Side chain swaps in an antibody Fv against a lactoylglutathione lyase family enzyme

The target was a bacterial catechol 2,3-dioxygenase-like lactoylglutathione lyase family enzyme.

Target sequence: MIEGLSHITFITRDLDKMEEVLTTILDAKKIYDSGDRTFSLSKERFFDIGGVWVAIMEGDPLSEKTYNHVAFKMGVDEYDDRLQRIRSLGLEIREGRSRVPGEGQSIYFYDYDNHMFELHSGTLEERLKRYAAG

Starting Fv, numbered sequentially along each chain: VH: QVQLVQSGAEVKKPGASVKVSCKAFGYNFTSGAIHWVRQAPGQGLEWVGWIFIRIDKPRYAQKFQGRVTMTRDTSISTAYMELSRLRSDDTAVYYCARLAASQYSDDGSWGQGTMVTVSS VL: DIQMTQSPSSVSASVGDRVTIACQASQYINKDLNWYQQRPGKAPQLLIYAASNLASGVPSRFSGSGSGTDFTLTINSLQPEDFATYYCQQYRRLPLTFGGGTKLEIK

Predicted structure:
């Protein structure tokens, strides 16, 4: 039986800059830092983000920006706070599509390595209820 | 009814430091940032910096980098700004504030201000 | 840094007049602009957020317009309590910056 998501890994050119993104914007709690040791393919760090294991590894990042993204759930009153945190790091923000009531709010942004992230305040149940209504 | 209540006026000599407090009421203090803004007598408003309360992470305007420290104590819902190596041109009213930052929130609560006078 | 230029620096007007105050950003800021009113000896109060949205409790005689770099605050039918200093403020990029202010005085 698949028991859910174990972890997500991102490749970054600069572990310190990526850690700043995760800790500043996503409230990441650092769990492990390899330092100069390479028990894996390269230097790496592990974080807890809302109970999800997120790993970053030093390497060649994505060569281009795409719409492929990971969405993290934020609280309904978090929009301004998260937006300000993203701006504090000078990151490119993509405003999401207009939302209707019941679909929540979204902020899309790119990190320094072309990974797209979404912060989303809605739920799947709310989305499907809205779609069923037409 | 969001309310920000600041510590009282201070008179300081050049070279000293000042620490202003800002106690928050009526909202979840760990939600968002507290901004610090100053206004010299008869002058406009100048942003000093902010602190993201939940993560204890400040950002300062370049002009104040190296002289300002922003902290907070979540157990008493209080933010602090400390400005060191004071000069006469630091004489101002210092405000803490929550500032609106998108089309989705009209946050706009300001403290009453703290007059800091720097004179020899 | 994004400089915010307000004009005029002061204006004299009578109760019942219509007043406009301009604010220009040195760089594109979309609609990331607030307007504040400050009465003498008081903290600033939010009037308009996101360029055109009226803050809670603010009378409908106040309105904001503009996007990009050019913004306007309009006060229709001035009331005695509207004589104050008005500031614009951008939040697109750090550092956050304010306009120099416009003092509205009774004629």
């Amino acid at each position: 039986m698949i028991e859910g998501l174990s972890h997500i890994t991102f490749i970054t050119r600069d572990l310190d800059k990526m850690e700043e993104v995760l800790t500043t914007i996503l409230d990441a709690k650092k769990i492990y830092d390899s330092g100069d040791r390479t028990f894996s393919l390269s230097k790496e760090r592990f974080f807890d983000i809302g109970g999800v294991w997120v790993a970053i590894m030093e390497g060649d990042p994505l060569s281009e920006k795409t719409y492929n993204h990971v969405a993290f759930k934020m609280g309904v009153d978090e929009y301004d706070d998260r937006l300000q945190r993203i701006r504090s790091l000078g990151l490119e923000i993509r405003e999401g599509r207009s939302r209707v009531p019941g679909e929540g709010q979204s902020i899309y942004f790119y990190d320094y390595d072309n990974h797209m992230f979404e912060l989303h305040s809605g739920t799947l149940e709310e989305r499907l209820k809205r779609y069923a209504a037409g | 009814q969001v309310q920000l209540v600041q510590s009282g006026a201070e008179v300081k000599k050049p070279g000293a430091s000042v620490k202003v407090s800002c106690k928050a009421f009526g909202y979840n203090f760990t939600s968002g940032a507290i901004h610090w803004v100053r206004q010299a007598p008869g002058q406009g408003l100048e942003w000093v910096g902010w602190i993201f309360i939940r993560i204890d992470k400040p950002r300062y305007a370049q002009k104040f980098q190296g002289r300002v420290t922003m902290t907070r104590d979540t157990s008493i819902s209080t933010a602090y700004m400390e400005l060191s190596r004071l000069r006469s041109d630091d004489t101002a009213v210092y405000y803490c504030a929550r500032l609106a930052a998108s089309q989705y929130s009209d946050d706009g609560s300001w403290g009453q201000g703290t007059m800091v006078t720097v004179s020899s | 840094d994004i400089q915010m230029t307000q004009s005029p620096s002061s204006v004299s007007a009578s109760v019942g007049d219509r007043v406009t105050i301009a604010c220009q950003a040195s760089q594109y800021i979309n609609k990331d602009l607030n307007w504040y009113q400050q009465r003498p000896g008081k903290a600033p109060q939010l009037l308009i957020y996101a360029a055109s949205n009226l803050a809670s409790g603010v009378p409908s005689r106040f309105s904001g317009s503009g996007s990009g770099t050019d913004f306007t605050l309009t006060i229709n039918s001035l009331q005695p309590e509207d004589f104050a200093t008005y500031y614009c403020q951008q939040y697109r990029r750090l550092p956050l910056t304010f306009g120099g202010g416009t003092k509205l005085e009774i004629k």

All structures and binding outcomes here were predicted, and none were measured.

Round 1 made VH F52Y, R59F and A101N. VH Phe52 had rested against target Gln84, Arg85 and Ser88, and VH Arg59 against Ser88. VH Ala101 had touched target Asp80 and Gln84, with backbone hydrogen bonds to Asp80 and Arg87. According to the model, these swaps likely diminished binding greatly. No reliable pose emerged to explain why, and the starting Fv remained the parent.

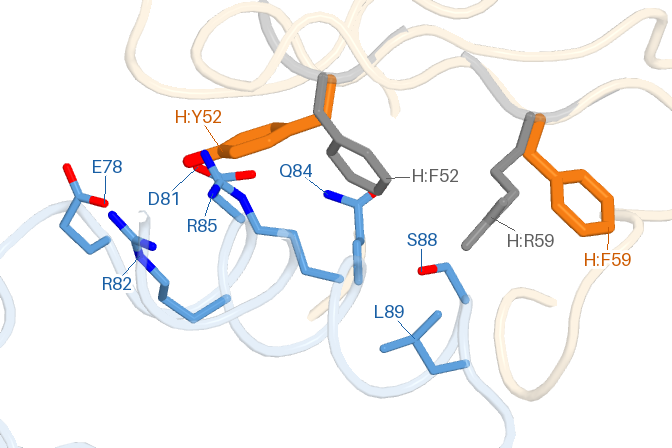
VH F52Y and R59F overlaid on the parent's pose near target Gln84, Arg85 and Ser88, with old side chains gray, new ones orange and target residues blue. Throughout, dashed lines are the polar contacts of just the one model drawn; some don't hold up in repeat predictions, and the text doesn't count them.

Round 2 tried VH F52D and R59N at two of those sites, plus VH S105V, where the serine had grazed target Asp80. Once these were in the sequence, predicted affinity was far lower. The binding geometry was uncertain, but an aspartate may have been poorly tolerated near target Asp81.

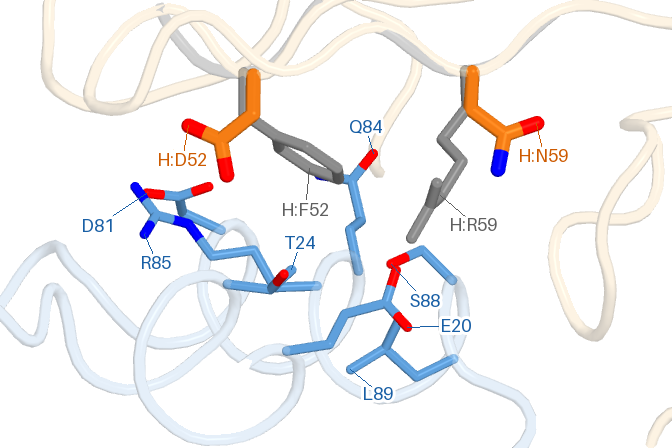
VH F52D and R59N overlaid on the parent's pose near target Asp81, Gln84, Arg85 and Ser88.

Round 3 combined VH N28T, S31R and F52L. VH Asn28 had made no lasting contact, VH Ser31 had brushed target Asp77, and VH Phe52 had lain on the target's Gln84 helix. When these entered the parent, predicted binding improved, and all three were kept. VH Thr28 and Arg31 added no contacts. VH Leu52 still met target Gln84 and Arg85 but not Ser88, while VH Ile55 lost its contact and VH Lys57 its hydrogen bond with target Thr24. The smaller hydrophobe may have fitted the helix better, though the contacts alone did not explain the gain.

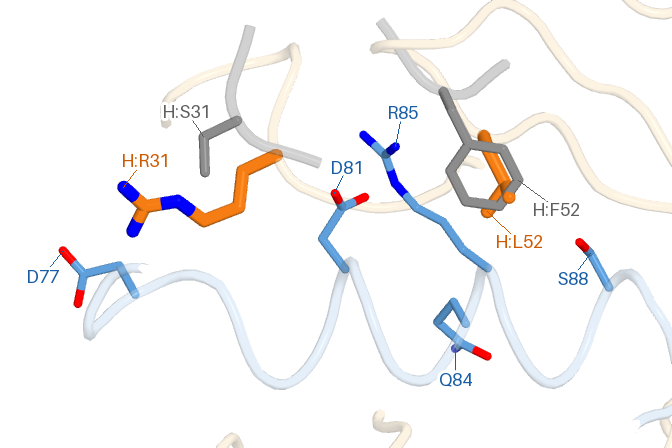
VH F52L and S31R with target Asp77, Gln84, Arg85 and Ser88.

Round 4 made VH W50S, VH A101D and VL Y91Q. VH Trp50 had covered target Gln84 and Ser88, VH Ala101 had touched Gln84, and VL Tyr91 had leaned on Arg87. The latter two also had backbone hydrogen bonds to Arg87. With these swaps, the modelled binder held the target far less firmly. It had no dependable pose, perhaps because two aromatic surfaces were gone and an acid now sat near target Asp80.

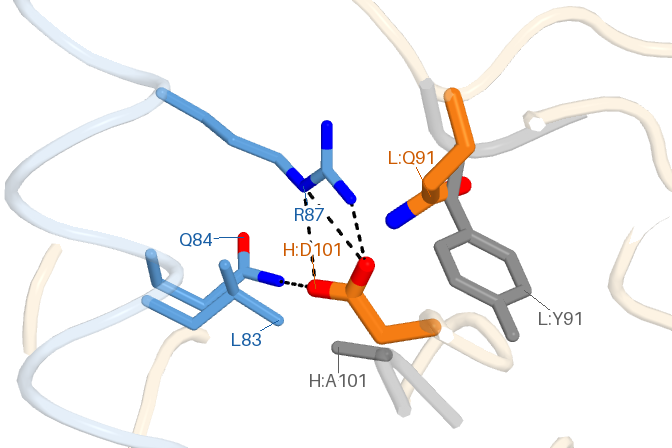
VH A101D and VL Y91Q with target Leu83, Gln84 and Arg87.

Round 5 paired VH D107N with VL L96F. VH Asp107 had sat near the likewise negative target Asp80, and VL Leu96 had no stable contact. The model indicated that the pair likely enhanced binding, so this became the parent. VH Asn107 made no regular contact, while VL Phe96 lay against target Arg87. VL Arg92 gained a hydrogen bond to the target's Ile93 backbone, and VL Leu94 met target Ser88. Reduced repulsion and a ring against arginine could each have helped.

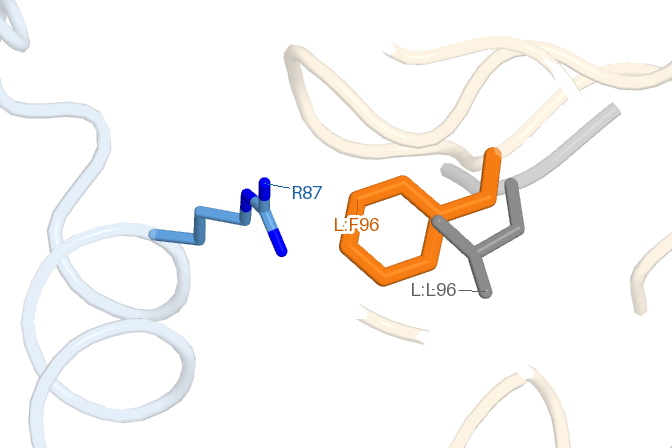
VL L96F with target Arg87.

Round 6 made the reversions VH R31S, VH L52F and VL F96L. VH Arg31 had skimmed target Asp77, VH Leu52 had touched Gln84 and Arg85, and VL Phe96 had met Arg87. Once these were in place, computed affinity was much lower. VH Phe52 regained target Ser88 and other VH contacts returned, but VL Leu96 lost target Arg87, VL Asn30 its packing on Glu95, and VL Arg92 its bond to Ile93. The VH gains apparently could not offset the VL losses.

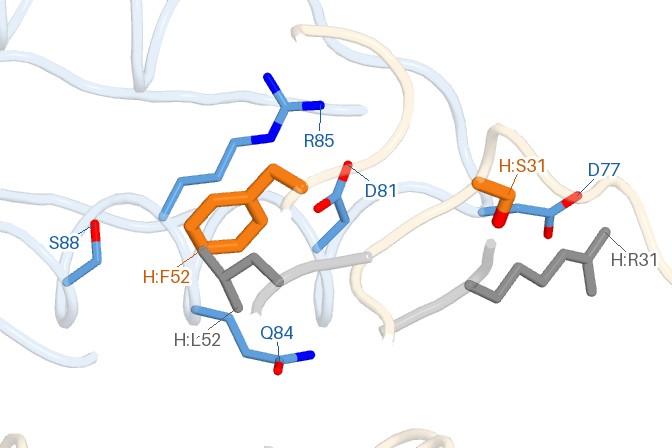
VH L52F and R31S with target Asp77, Gln84, Arg85 and Ser88.

Round 7 tried VH A100P, VH G108D and VL R93Q. Neither VH residue had consistently touched the target, and VL Arg93 had only grazed target Gly90. When these were introduced, modelled binding improved, and all three were carried forward. None of the new residues made steady contact, but VH Ala101 settled against target Asp80. Proline may have stiffened CDR-H3 in a useful shape, though its contribution to the gain was not isolated.

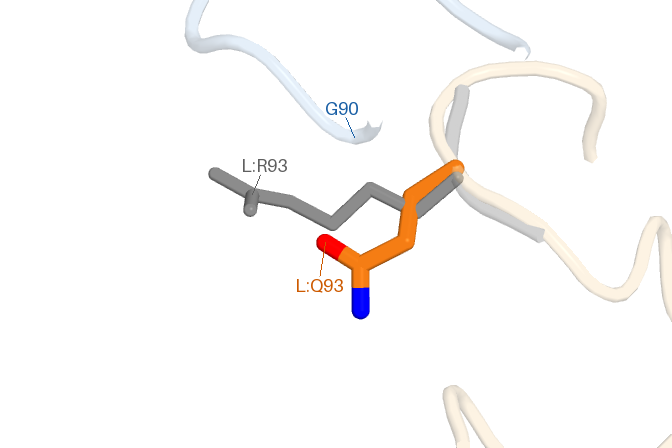
VL R93Q with target Gly90.

Round 8 made VH L52F, K57L and P100A. VH Leu52 had contacted target Gln84 and Arg85, VH Lys57 had formed a salt bridge with target Glu20 and touched Thr24, and VH Pro100 had no regular partner. With these swaps, the binder was predicted to grip far less firmly. VH Phe52 reached target Ser88 again, VH Leu57 kept only Thr24, and VH Ala101 came away from Asp80. Losing the salt bridge was one plausible cost.

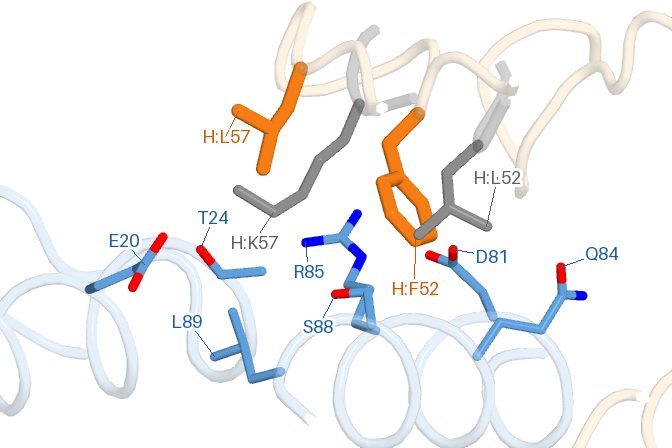
VH L52F and K57L with target Glu20, Thr24, Gln84 and Ser88.

Round 9 applied just VH L52F and K57L to those same contacts, leaving VH Pro100 in place. By the model's account, binding likely fell sharply again, so the previous loss had not required P100A. The bridge to target Glu20 vanished, as did packing by VL Asn30 on target Glu95 and VL Phe96 on Arg87. Every return to VH Phe52 cost VL contacts, suggesting that the ring shifted how the Fv sat, although it was never tested alone.

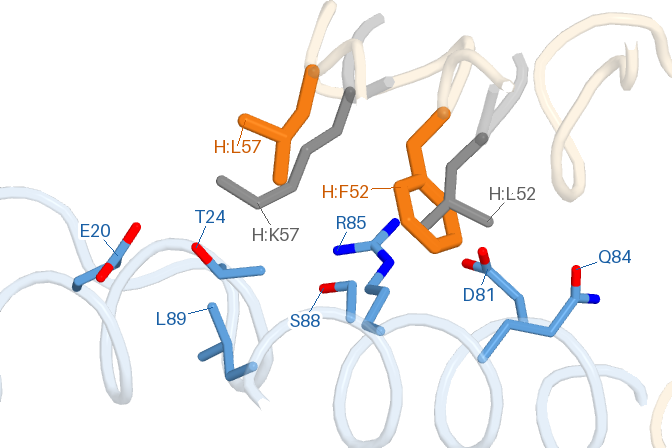
VH L52F and K57L with target Glu20, Thr24, Arg85 and Ser88.

Round 10 combined VH W50N, R54W and Y104K. VH Trp50 had covered target Gln84 and Ser88, and VH Tyr104 had lain against target Tyr79 and Gln105. VH Arg54 had bridged to target Glu78 and Asp81, despite nearby Arg82 and Arg85. Once these were in the sequence, expected affinity was far lower. No trustworthy pose resulted, but removing two aromatic contacts and the salt bridges probably contributed.

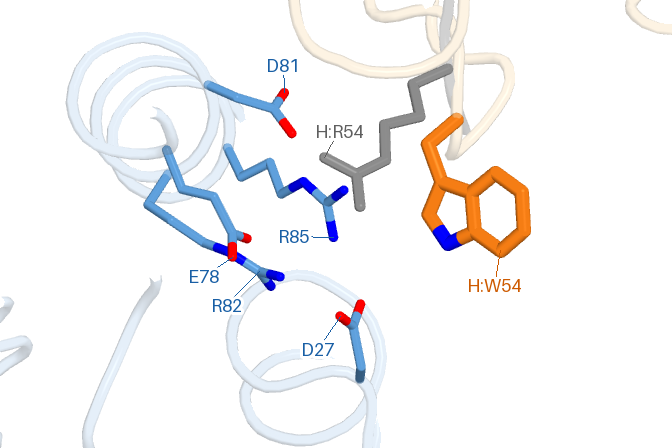
VH R54W with target Glu78, Asp81, Arg82 and Arg85.

Round 11 made VH A33H, VH Y104Q and VL D32Y. VH Ala33 had brushed target Gln84, VH Tyr104 had met Tyr79 and Gln105, and VL Asp32 had formed a salt bridge with Arg87. When these entered the parent, predicted binding declined steeply. VH His33 hydrogen bonded to target Gln84 and VH Gln104 to Gln105, but VL Tyr32 only skimmed the surface, and VL Asn30 and Arg92 lost target Glu95. New hydrogen bonds seemed a poor trade for charge pairs.

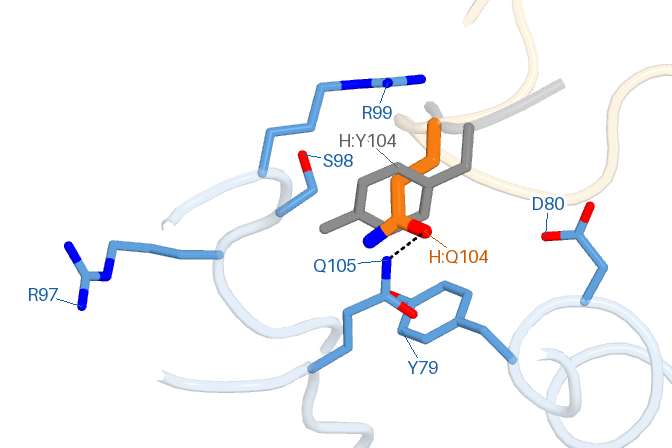
VH Y104Q with target Tyr79, Asp80 and Gln105.

Round 12 tried VH A101P, VH S102A and VL R92L. VH Ala101 had engaged target Asp80, Gln84 and Arg87, and VH Ser102 had touched Tyr79 and hydrogen bonded to Asp80. VL Arg92 had held target Glu95 and the Ile93 backbone. With these swaps, the modelled binder held on much less firmly. Its placement was unresolved, but the lost hydroxyl, the lost charge and proline's backbone restriction were all plausible causes.

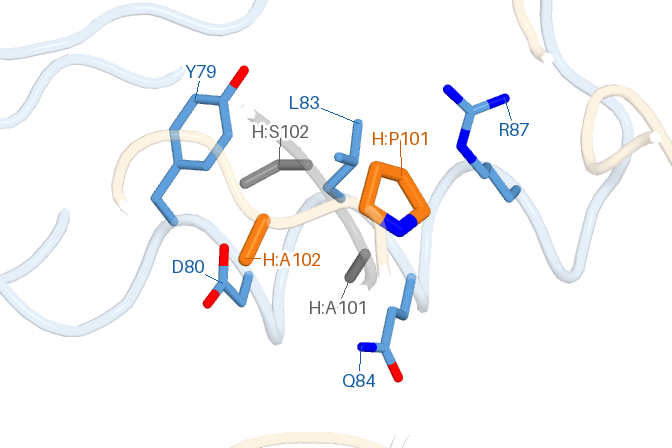
VH A101P and S102A with target Tyr79, Asp80, Gln84 and Arg87.

Round 13 paired VH S105Y with VL Y91E. VH Ser105 had hydrogen bonded to target Asp80, and VL Tyr91 had supported target Arg87. From what the model said, the pair likely diminished binding greatly. No convincing pose emerged. Tyrosine may have crowded the serine's site, or Arg87 may have needed a ring more than another acid.

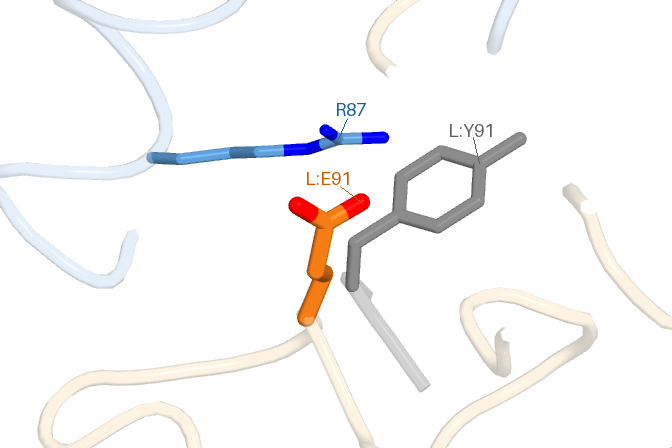
VL Y91E with target Arg87.

Round 14 made VH Y104T and VL R92K. The tyrosine had rested on target Tyr79 and Gln105, and the arginine had bonded to target Ile93 and Glu95. Once both were in, predicted affinity was lower. VH Thr104 made only glancing contacts, and VL Lys92 none that lasted. Threonine was probably too short, while lysine kept the charge but lacked arginine's spread of hydrogen bond donors.

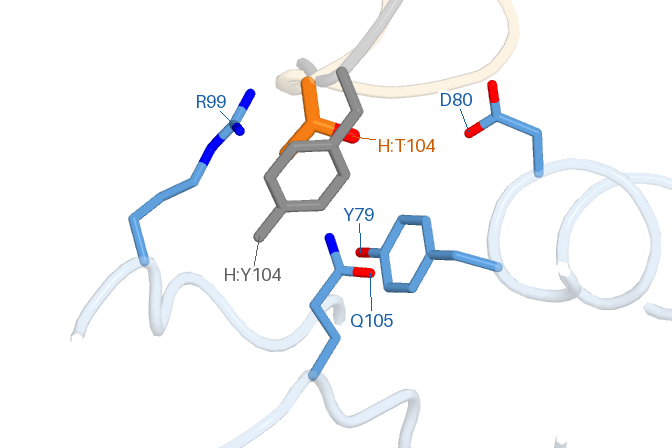
VH Y104T with target Tyr79, Asp80, Arg99 and Gln105.

Round 15 combined VH A33H with VL L94T. VH Ala33 had grazed target Gln84, and VL Leu94 had sat against target Ser88. When these were introduced, computed binding declined sharply. VH His33 touched target Gln84 and hydrogen bonded to Asp81, but VL Thr94 hardly reached Ser88, and CDR-H3 lost packing on target Asp80 and Gln105. Both histidine variants fared poorly, hinting at crowding, though neither isolated that swap.

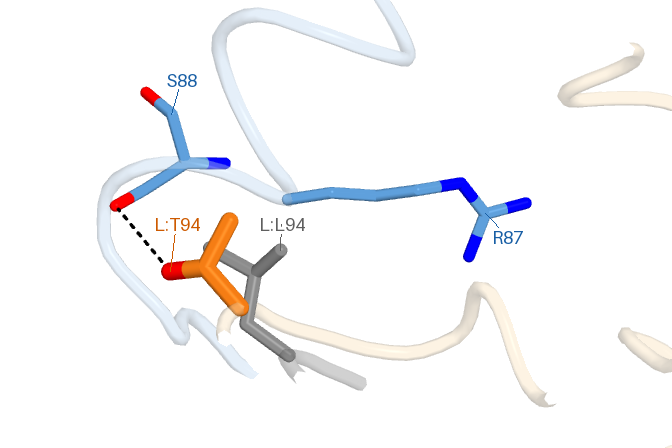
VL L94T with target Arg87 and Ser88.

The best design came from round 7 and was predicted to bind far better than the start. It carried VH N28T, S31R, F52L, A100P, D107N and G108D, with VL R93Q and L96F.

Final sequence: VH: QVQLVQSGAEVKKPGASVKVSCKAFGYTFTRGAIHWVRQAPGQGLEWVGWILIRIDKPRYAQKFQGRVTMTRDTSISTAYMELSRLRSDDTAVYYCARLPASQYSDNDSWGQGTMVTVSS VL: DIQMTQSPSSVSASVGDRVTIACQASQYINKDLNWYQQRPGKAPQLLIYAASNLASGVPSRFSGSGSGTDFTLTINSLQPEDFATYYCQQYRQLPFTFGGGTKLEIK

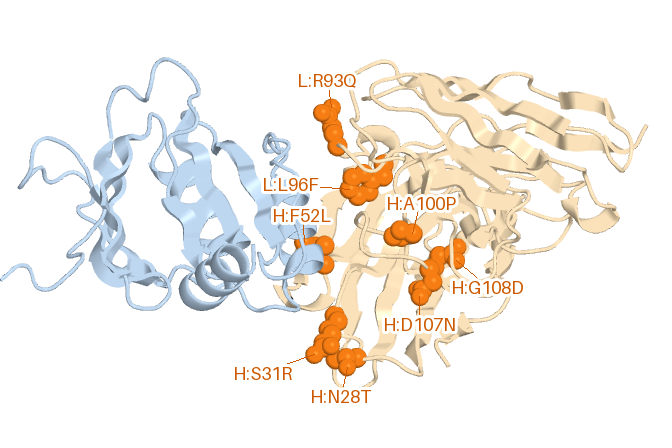
The final complex, with the target pale blue, the binder pale orange and side chains that differ from the start as orange spheres.

Overall, the predictions favored a binder that surrounded target Arg87 with an acid at VL 32 and aromatic rings at VL 91 and 96. Along the same target helix, they favored tryptophan at VH 50, leucines at VH 52 and VL 94, and tyrosine at VH 104. Near target Asp80, the preferred set was a small VH Ala101, hydroxyls at VH 102 and 105, and a neutral VH 107. Positive side chains paired with the target's acids: VH Arg54 with Glu78 and Asp81, VH Lys57 and Arg59 with Glu20, and VL Arg92 with Glu95.

Because the swaps came in groups, these preferences remained inferences. The predictions argued against an aromatic at VH 52, extra bulk at VH 33, 101 or 105, acids facing target Asp80, and giving up salt bridges for added contacts elsewhere.